Scientist: The target is the type I-F CRISPR-associated endoribonuclease Cas6/Csy4: MLTHYFELRAIPQLEITETEVINQVMQSLHQVLVNHQGNIAVSFPCYNVHRTLGGIIRLFGDEAQLQQFKTALQQQAVVSDYTLSLPITSVPTSVKGYLRLIRINPKGQSALRRAEKRLTAQGKWSAEVKSKMVEKWGSVHLNYPHLHFASKSTGQHFIMWLKQQKCATPVQGIFNSYGLSKTATVPDF

The starting design is a 67-residue minibinder: DDDDDDDDEERELSRRRERFVEEAYEELLERHPDFTDEDVEEFYREAAKKVRKAEDRFKRRRRRLKQ

A model of the two together, with the target as the first chain:
């Protein structure tokens, strides 16, 4: 259960941006989580401020697992050099609600082509339909903050867009090696 | 022109870092009401120290780029 949390706060720099610090910290966090046994969740309290994830990473877990995770994470140079960590404390008993951070998998041109093929077969394809789909999918790409990762298994660089959903009730679950879940929520406070 | 830009950047960075430390201090007070005044002041000193260390790395890097 997500009973405790701490935060990493990006220290202001001129030559490396807040966004780049957060990106590198999340890359390091992923590397640590691959070998970590606890259920660790991530949120961004300043999500979408200036269309970025902001400068704060909030990390949730049970107290013992979170302490082990924090110790391992602080051994990463980018974390120890470019962030200030606040102490681990209890999640408040009264919260504003709950959040789900969902990776958006933008399907762009291939999704548009599949939709065109399907709707053309149904006699429903038109210039107006295409224009609305292009506008909608383009808007999704532009309107969500994102992270840059390098995949260890392939060595390829990829982008992860994150959509934040507000939820009235909590959903328990397992978070992946990026601290994300398609279903589980984190407290919003 | 370049000297003026560097001075403005350094002064603005210094103000941002002071605000950063002050904000972290205020959040600590709010989130850890059980900390003694001494515990809170120790956190403030350590936070300020870490920010100065980051500033020193920036200044060394900037000097290398000018060489």
């Amino acid at each position: 259960m997500l009973t405790h949390y701490f935060e990493l706060r990006a220290i202001p720099q001129l030559e490396i941006t807040e966004t780049e610090v957060i990106n590198q910290v999340m890359q390091s966090l992923h590397q640590v989580l691959v070998n970590h046994q606890g259920n660790i969740a991530v949120s961004f309290p300043c999500y979408n401020v200036h269309r970025t994830l902001g400068g704060i990473i909030r990390l949730f877990g049970d107290e013992a697992q979170l302490q082990q995770f924090k110790t391992a994470l602080q051994q990463q140079a980018v974390v120890s050099d470019y962030t200030l960590s606040l102490p681990i404390t209890s999640v408040p008993t009264s919260v504003k609600g709950y959040l789900r951070l969902i990776r958006i998998n933008p399907k762009g041109q291939s999704a548009l082509r599949r939709a065109e093929k399907r709707l053309t077969a149904q006699g429903k394809w038109s210039a107006e339909v295409k224009s609305k789909m292009v506008e909608k999918w383009g808007s999704v790409h532009l309107n969500y903050p994102h992270l840059h990762f390098a995949s260890k298994s392939t060595g390829q660089h990829f982008i992860m867009w994150l959509k934040q959903q507000k939820c009235a009730t909590p959903v328990q679950g397992i978070f992946n090696s990026y601290g994300l879940s398609k279903t589980a929520t984190v407290p919003d406070f | 022109d370049d000297d003026d830009d560097d001075d403005d950047e350094e002064r603005e960075l210094s103000r941002r870092r002071e605000r950063f430390v002050e904000e972290a201090y205020e959040e600590l007070l709010e989130r850890h009401p059980d900390f003694t005044d001494e515990d809170v002041e120790e956190f403030y000193r350590e936070a300020a120290k870490k920010v100065r260390k980051a500033e020193d790395r920036f200044k060394r890097r900037r000097r290398r780029l000018k060489q």

How does it sit?

Colleague: All the structures and outcomes here are computed, not measured. Two binder helices lie across the target's strands and loops. From the first, Phe20 nestles among target Arg9, Ala10, Ile11, Pro12 and Leu84, while Arg31 pairs with target Glu7. The connecting loop meets target Pro87 and Thr89. The second helix covers target Leu84 and Leu86 and forms salt bridges to Asp81 and Glu15.

Scientist: Which direction does binding move with Arg16→Ser/Glu23→Leu on the binder?

Colleague: Downward, in the prediction. Arg16 rests against target Pro12, which the short serine only grazes. Position 23 makes no lasting contact either way, so lost packing is the likelier cause, though the edits aren't separated. The starting design remains the current lead.

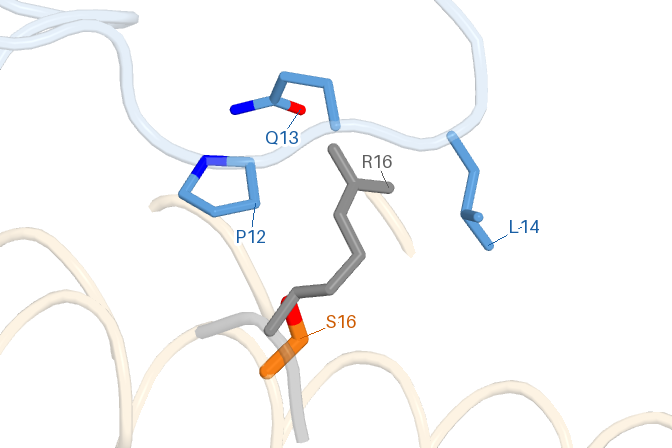
Arg16→Ser near target Pro12, Gln13 and Leu14, with the old side chain gray, the new one orange and target residues blue. Each close-up shows one of several predicted models, with close polar atoms joined by dashes; some don't hold up in repeat predictions, and the text doesn't count them.

Scientist: Would Phe58→His disrupt binding?

Colleague: No, predicted binding looks undisturbed. Phenylalanine touches target Leu14 and Glu15, while histidine keeps only Leu14. A smaller, more polar ring seems adequate here, but with no gain it isn't kept.

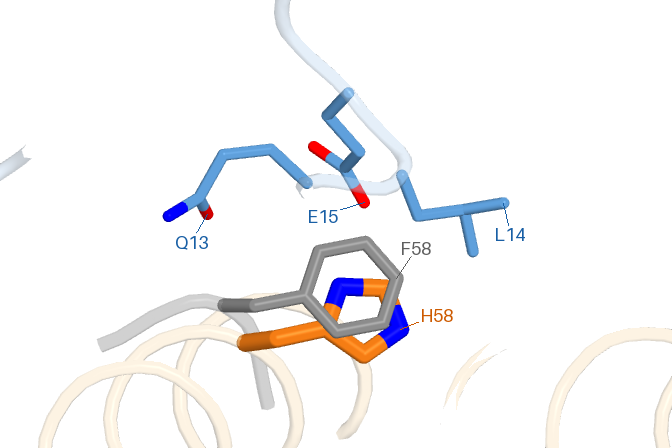
Phe58→His beside target Gln13, Leu14 and Glu15.

Scientist: Is the Arg31→Glu/Arg62→Gln variant a stronger binder?

Colleague: No, it's predicted to be far weaker, and it has no reliable placement on the target. Arg31 lies against target Tyr5 and pairs with Glu7, whereas Arg62 only brushes target Glu15. An acid at 31 could repel Glu7, even with target Arg9 and Arg58 nearby, but that is inference.

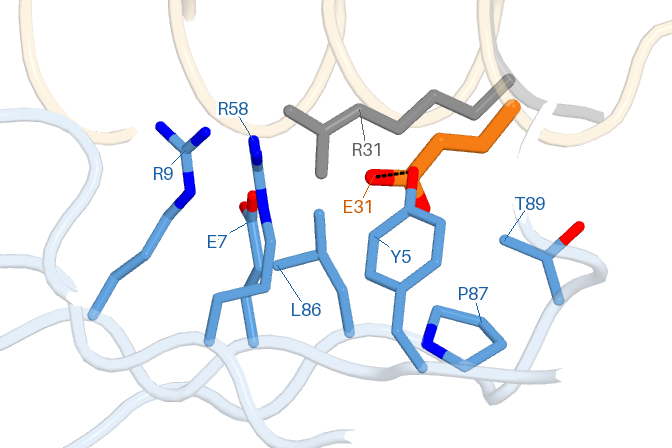
Arg31→Glu with target Tyr5, Glu7, Arg9 and Arg58.

Scientist: Which way does binding go with Arg17→Asn/Phe20→Ile?

Colleague: Down, by the prediction. Arg17 hydrogen-bonds to target Gln13 and the Pro12 backbone, and asparagine loses those bonds. Isoleucine keeps target Ile11 and Pro12 but misses Arg9, Ala10 and Leu84, which the broad ring reaches. Either loss could be responsible.

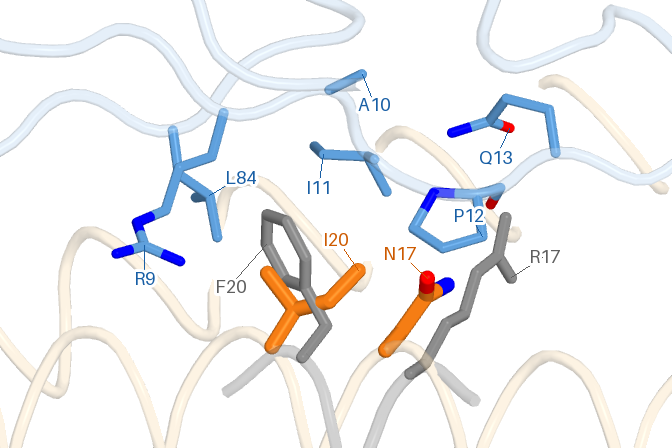
Arg17→Asn/Phe20→Ile against target Arg9 through Gln13 and Leu84.

Scientist: Would Arg17→His disrupt binding?

Colleague: No, it greatly enhances predicted binding. Histidine gives up the bond to target Gln13, but keeps the packing and backbone hydrogen bond at Pro12 and adds packing on Ile11. Binder Arg16 also picks up the Gln13 backbone. A compact ring that can donate a hydrogen bond plausibly suits this nonpolar patch better than a long, charged chain. This becomes the current lead.

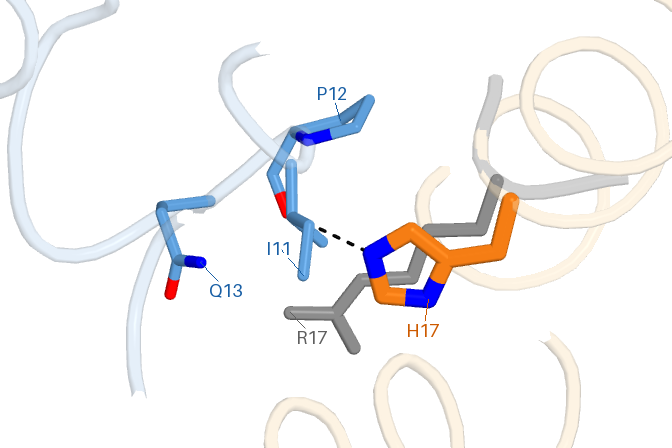
Arg17→His beside target Ile11, Pro12 and Gln13.

Scientist: Does Leu28→Met/Val51→Leu make a stronger binder?

Colleague: No, a weaker one is predicted. Methionine sits on target Pro87 as leucine does, and Leu51 packs against target Ile11, which valine hardly reaches. The contacts don't explain the decline.

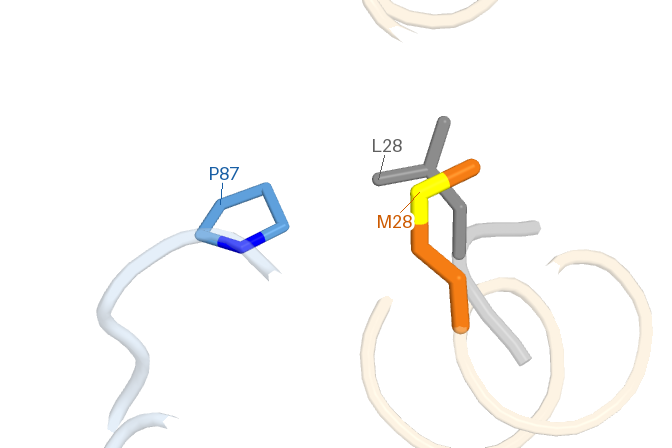
Leu28→Met next to target Pro87.

Scientist: Where does Arg16→Lys/Phe20→Tyr take binding?

Colleague: Downward, as modelled. Lysine stays on target Pro12 but loses the hydrogen bond to the Gln13 backbone. Tyrosine keeps the ring's packing and adds a bond to the target Arg9 backbone. The lysine may be the liability, or burying a hydroxyl may cost more than its bond repays.

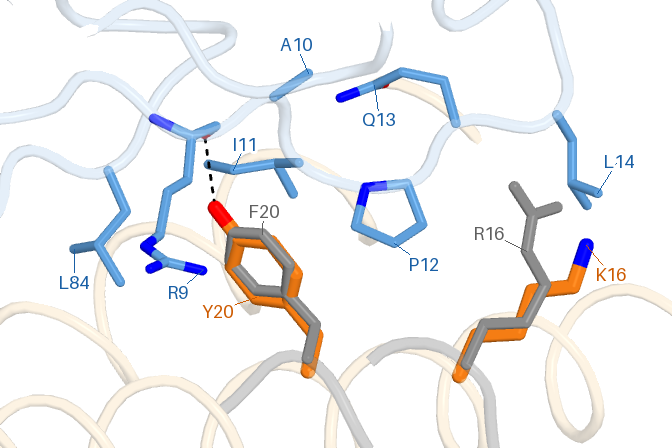
Arg16→Lys/Phe20→Tyr with target Arg9 through Leu14 and Leu84.

Scientist: Would Val51→Leu/Arg57→Lys disrupt binding?

Colleague: Yes, predicted binding suffers. Arg57 packs on target Asp81 and bonds to its backbone. Lysine makes a salt bridge instead, as does binder Lys53, and Leu51 again meets target Ile11. Both variants carrying Leu51 decline, so crowding is possible, but that edit is never tested alone.

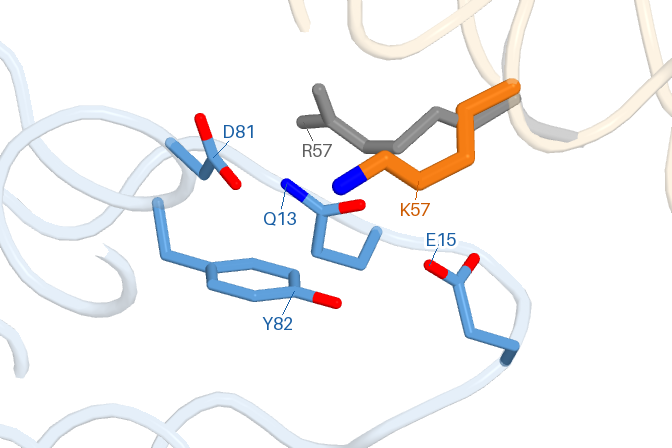
Arg57→Lys near target Asp81 and Tyr82.

Scientist: Is the Ala54→Ser variant stronger?

Colleague: No, it's expected to bind about as well. Alanine skims target Ile11 and Gln13, and serine hydrogen-bonds to Gln13. That bond may simply replace one with water. The current lead stays.

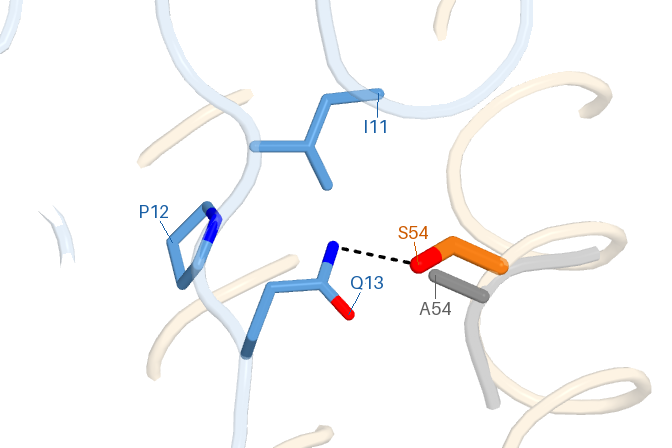
Ala54→Ser beside target Ile11, Pro12 and Gln13.

Scientist: Which direction does binding move with Phe20→Val/Ala47→Tyr?

Colleague: Sharply downward in the prediction, which finds no dependable bound arrangement. Valine would leave much of Phe20's space empty, while tyrosine adds bulk where little Ala47 meets target Leu84. Either could spoil the fit.

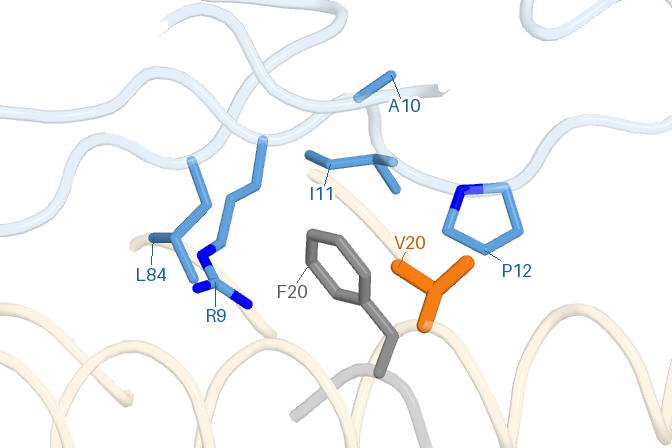
Phe20→Val, overlaid on the current lead's pose, with target Arg9 through Pro12 and Leu84.

Scientist: Would Glu27→Ser/Lys50→Leu disrupt binding?

Colleague: No, computed binding holds about level. Ser27 hydrogen-bonds to target Arg9, where glutamate packs. Leu50 keeps target Leu84 but loses lysine's contact with Ile11 and its bonds to the Ser80 and Thr83 backbones. Those bonds may be dispensable, or the edits may offset each other. Neither is kept.

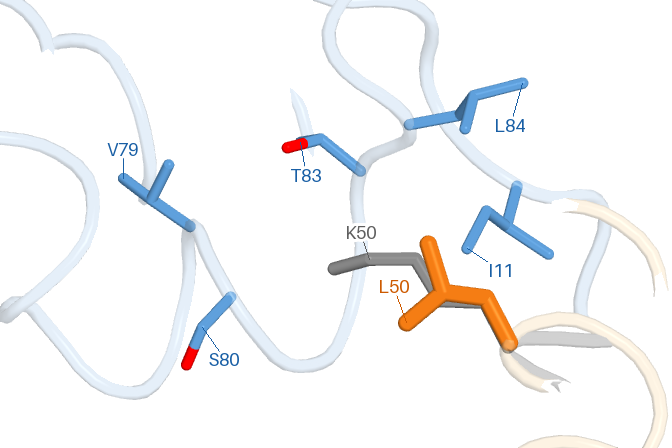
Lys50→Leu among target Ile11, Ser80, Thr83 and Leu84.

Scientist: Is Lys50→Gln a stronger binder?

Colleague: No, it's modelled as weaker. Glutamine keeps the packing on target Ile11 and Leu84 and the same backbone bonds, so the contacts offer no reason. Lost charge is an incomplete answer, since the Leu50 variant is also neutral there and holds level.

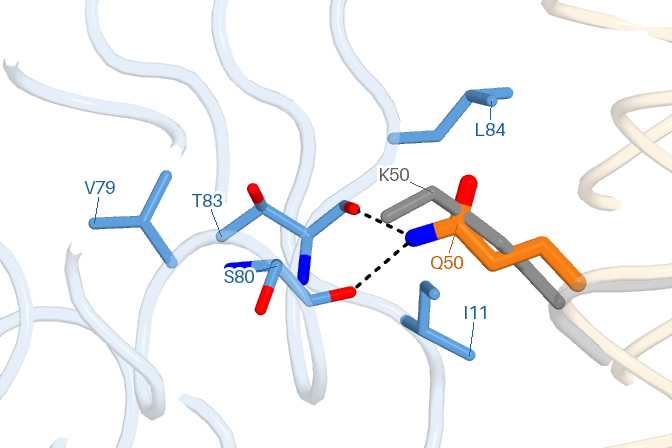
Lys50→Gln among target Ile11, Ser80, Thr83 and Leu84.

Scientist: Which way does Arg16→Lys/Ala24→Asp move binding?

Colleague: The prediction goes down. Lysine again loses the target Gln13 backbone. Ala24 only grazes target Leu84 and Leu86, whereas aspartate packs on Leu84 and forms a salt bridge with target Arg9. Putting a charge beside leucine may be costly, though Lys16 could equally be responsible.

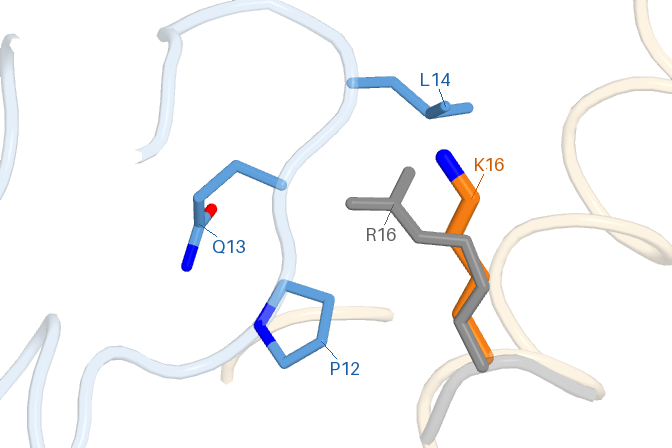
Arg16→Lys beside target Pro12, Gln13 and Leu14.

Scientist: Would Glu9→Leu/His32→Arg disrupt binding?

Colleague: No, it enhances predicted binding. Leu9 packs against target Leu14, a nonpolar partner that glutamate scarcely touches. Arg32 stays on target Thr89 but leaves Pro87, moving its backbone hydrogen bond to Ile88. Either edit could supply the gain, which comes despite Arg16 losing its bond to target Gln13. Both join His17 in the current lead.

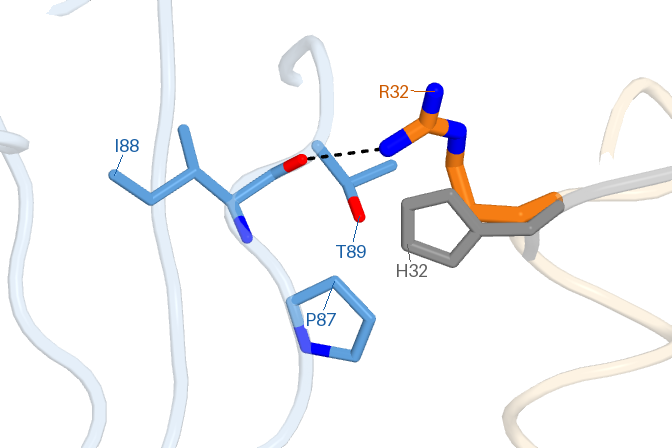
His32→Arg beside target Pro87, Ile88 and Thr89.

Scientist: Is the Leu28→Phe/Arg52→Gln variant stronger?

Colleague: No, it's predicted to be weaker. Position 52 has no persistent target contact with either residue. Phe28 still meets target Pro87, but its neighbors suffer: Arg31 stops packing on target Tyr5, Arg32 loses Ile88, and Phe35 loses Pro87. The larger ring may push this end of the binder out of place.

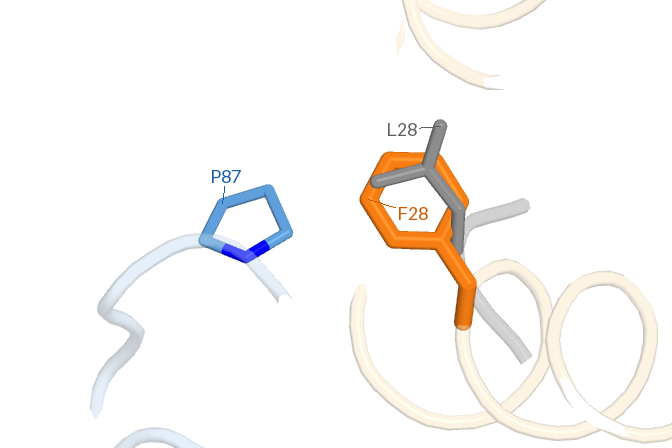
Leu28→Phe next to target Pro87.

Scientist: Where does binding go with Arg32→Ile?

Colleague: Downward, as computed. Isoleucine keeps target Thr89, but its side chain cannot hydrogen-bond to the Ile88 backbone. Binder Arg31 also loses its hold on target Tyr5 and Glu7. A donor at 32, histidine or arginine, may help seat the whole loop.

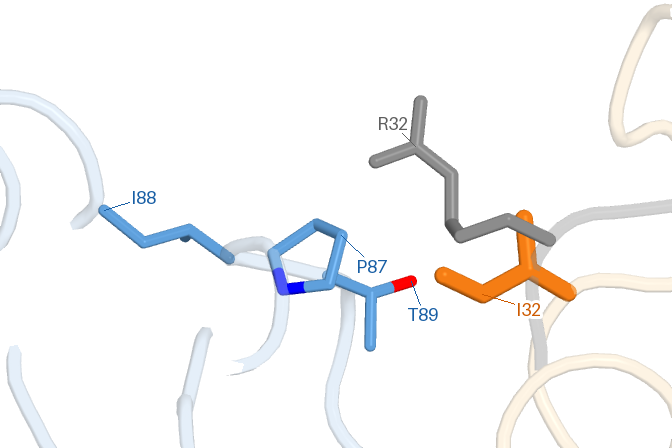
Arg32→Ile beside target Pro87, Ile88 and Thr89.

Scientist: Would Glu27→Asp/Leu28→Phe disrupt binding?

Colleague: Yes, the prediction worsens. Asp27 forms a salt bridge with target Arg9, which glutamate only brushes in the current lead. Phe28 stays on target Pro87, but the same contacts of binder Arg31, Arg32 and Phe35 disappear as before. That repetition casts suspicion on the ring.

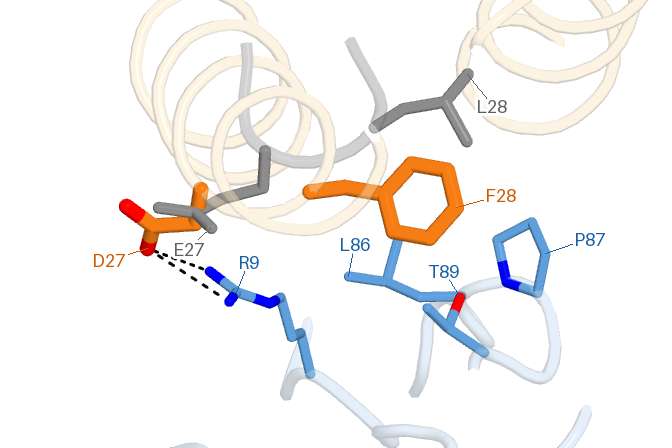
Glu27→Asp/Leu28→Phe with target Arg9, Leu86, Pro87 and Thr89.

Scientist: Is the Leu28→Phe/Arg31→Leu variant a stronger binder?

Colleague: No, weaker binding is predicted. Leu31 avoids sitting as a positive charge near target Arg9 and Arg58, but loses the Glu7 salt bridge and the hydrogen bond to Tyr5, which it now hardly touches. Phe28 remains on target Pro87, and Arg32 again loses Ile88. Both edits may contribute.

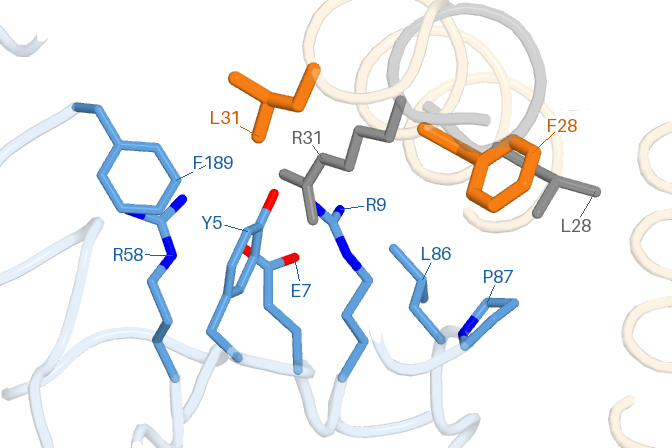
Leu28→Phe/Arg31→Leu with target Tyr5, Glu7, Arg9, Arg58 and Pro87.

Scientist: Which design comes out best overall?

Colleague: The one carrying Glu9→Leu/Arg17→His/His32→Arg. It is predicted to bind far better than the start, with a confidently modelled interface.

Its sequence is: DDDDDDDDLERELSRRHERFVEEAYEELLERRPDFTDEDVEEFYREAAKKVRKAEDRFKRRRRRLKQ

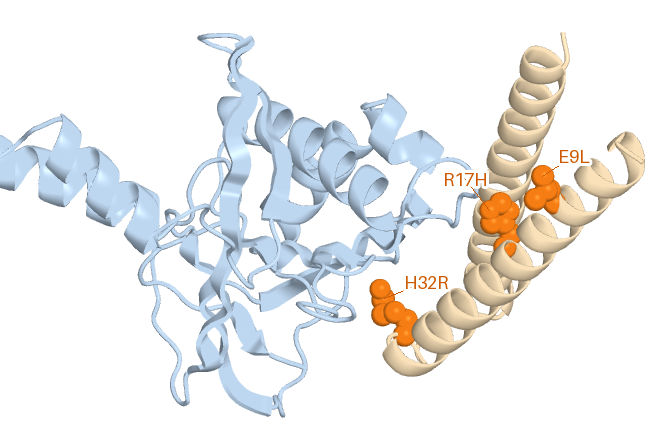
The final complex, with the target pale blue, the binder pale orange and side chains that differ from the start as orange spheres.

Scientist: So what does this target want from a binder?

Colleague: The predictions favor a close, largely nonpolar fit around target Ile11, Pro12 and Leu84. On the binder, that means histidine at 17, the only gain traced to a single edit, with phenylalanine at 20, arginine at 16 and a small residue at 47. Leucine at 9, against target Leu14, is favored together with arginine at 32, which bonds to the target Ile88 backbone. Nearby, they favor leucine at 28 on target Pro87 and arginine at 31 for target Tyr5 and Glu7. Lys50 and Arg57 are worth retaining for the target's Ser80 to Leu84 stretch, while 54 tolerates serine and 58 histidine.

They disfavor glutamine at 50 and isoleucine at 32. On the less certain evidence of paired edits, they also disfavor shrinking 20, enlarging 28, 47 or 51, and replacing the arginine at 16 or 31. Extra contacts are no guarantee: every variant that gains a salt bridge to target Arg9 is predicted to bind more weakly, although each has other changes too.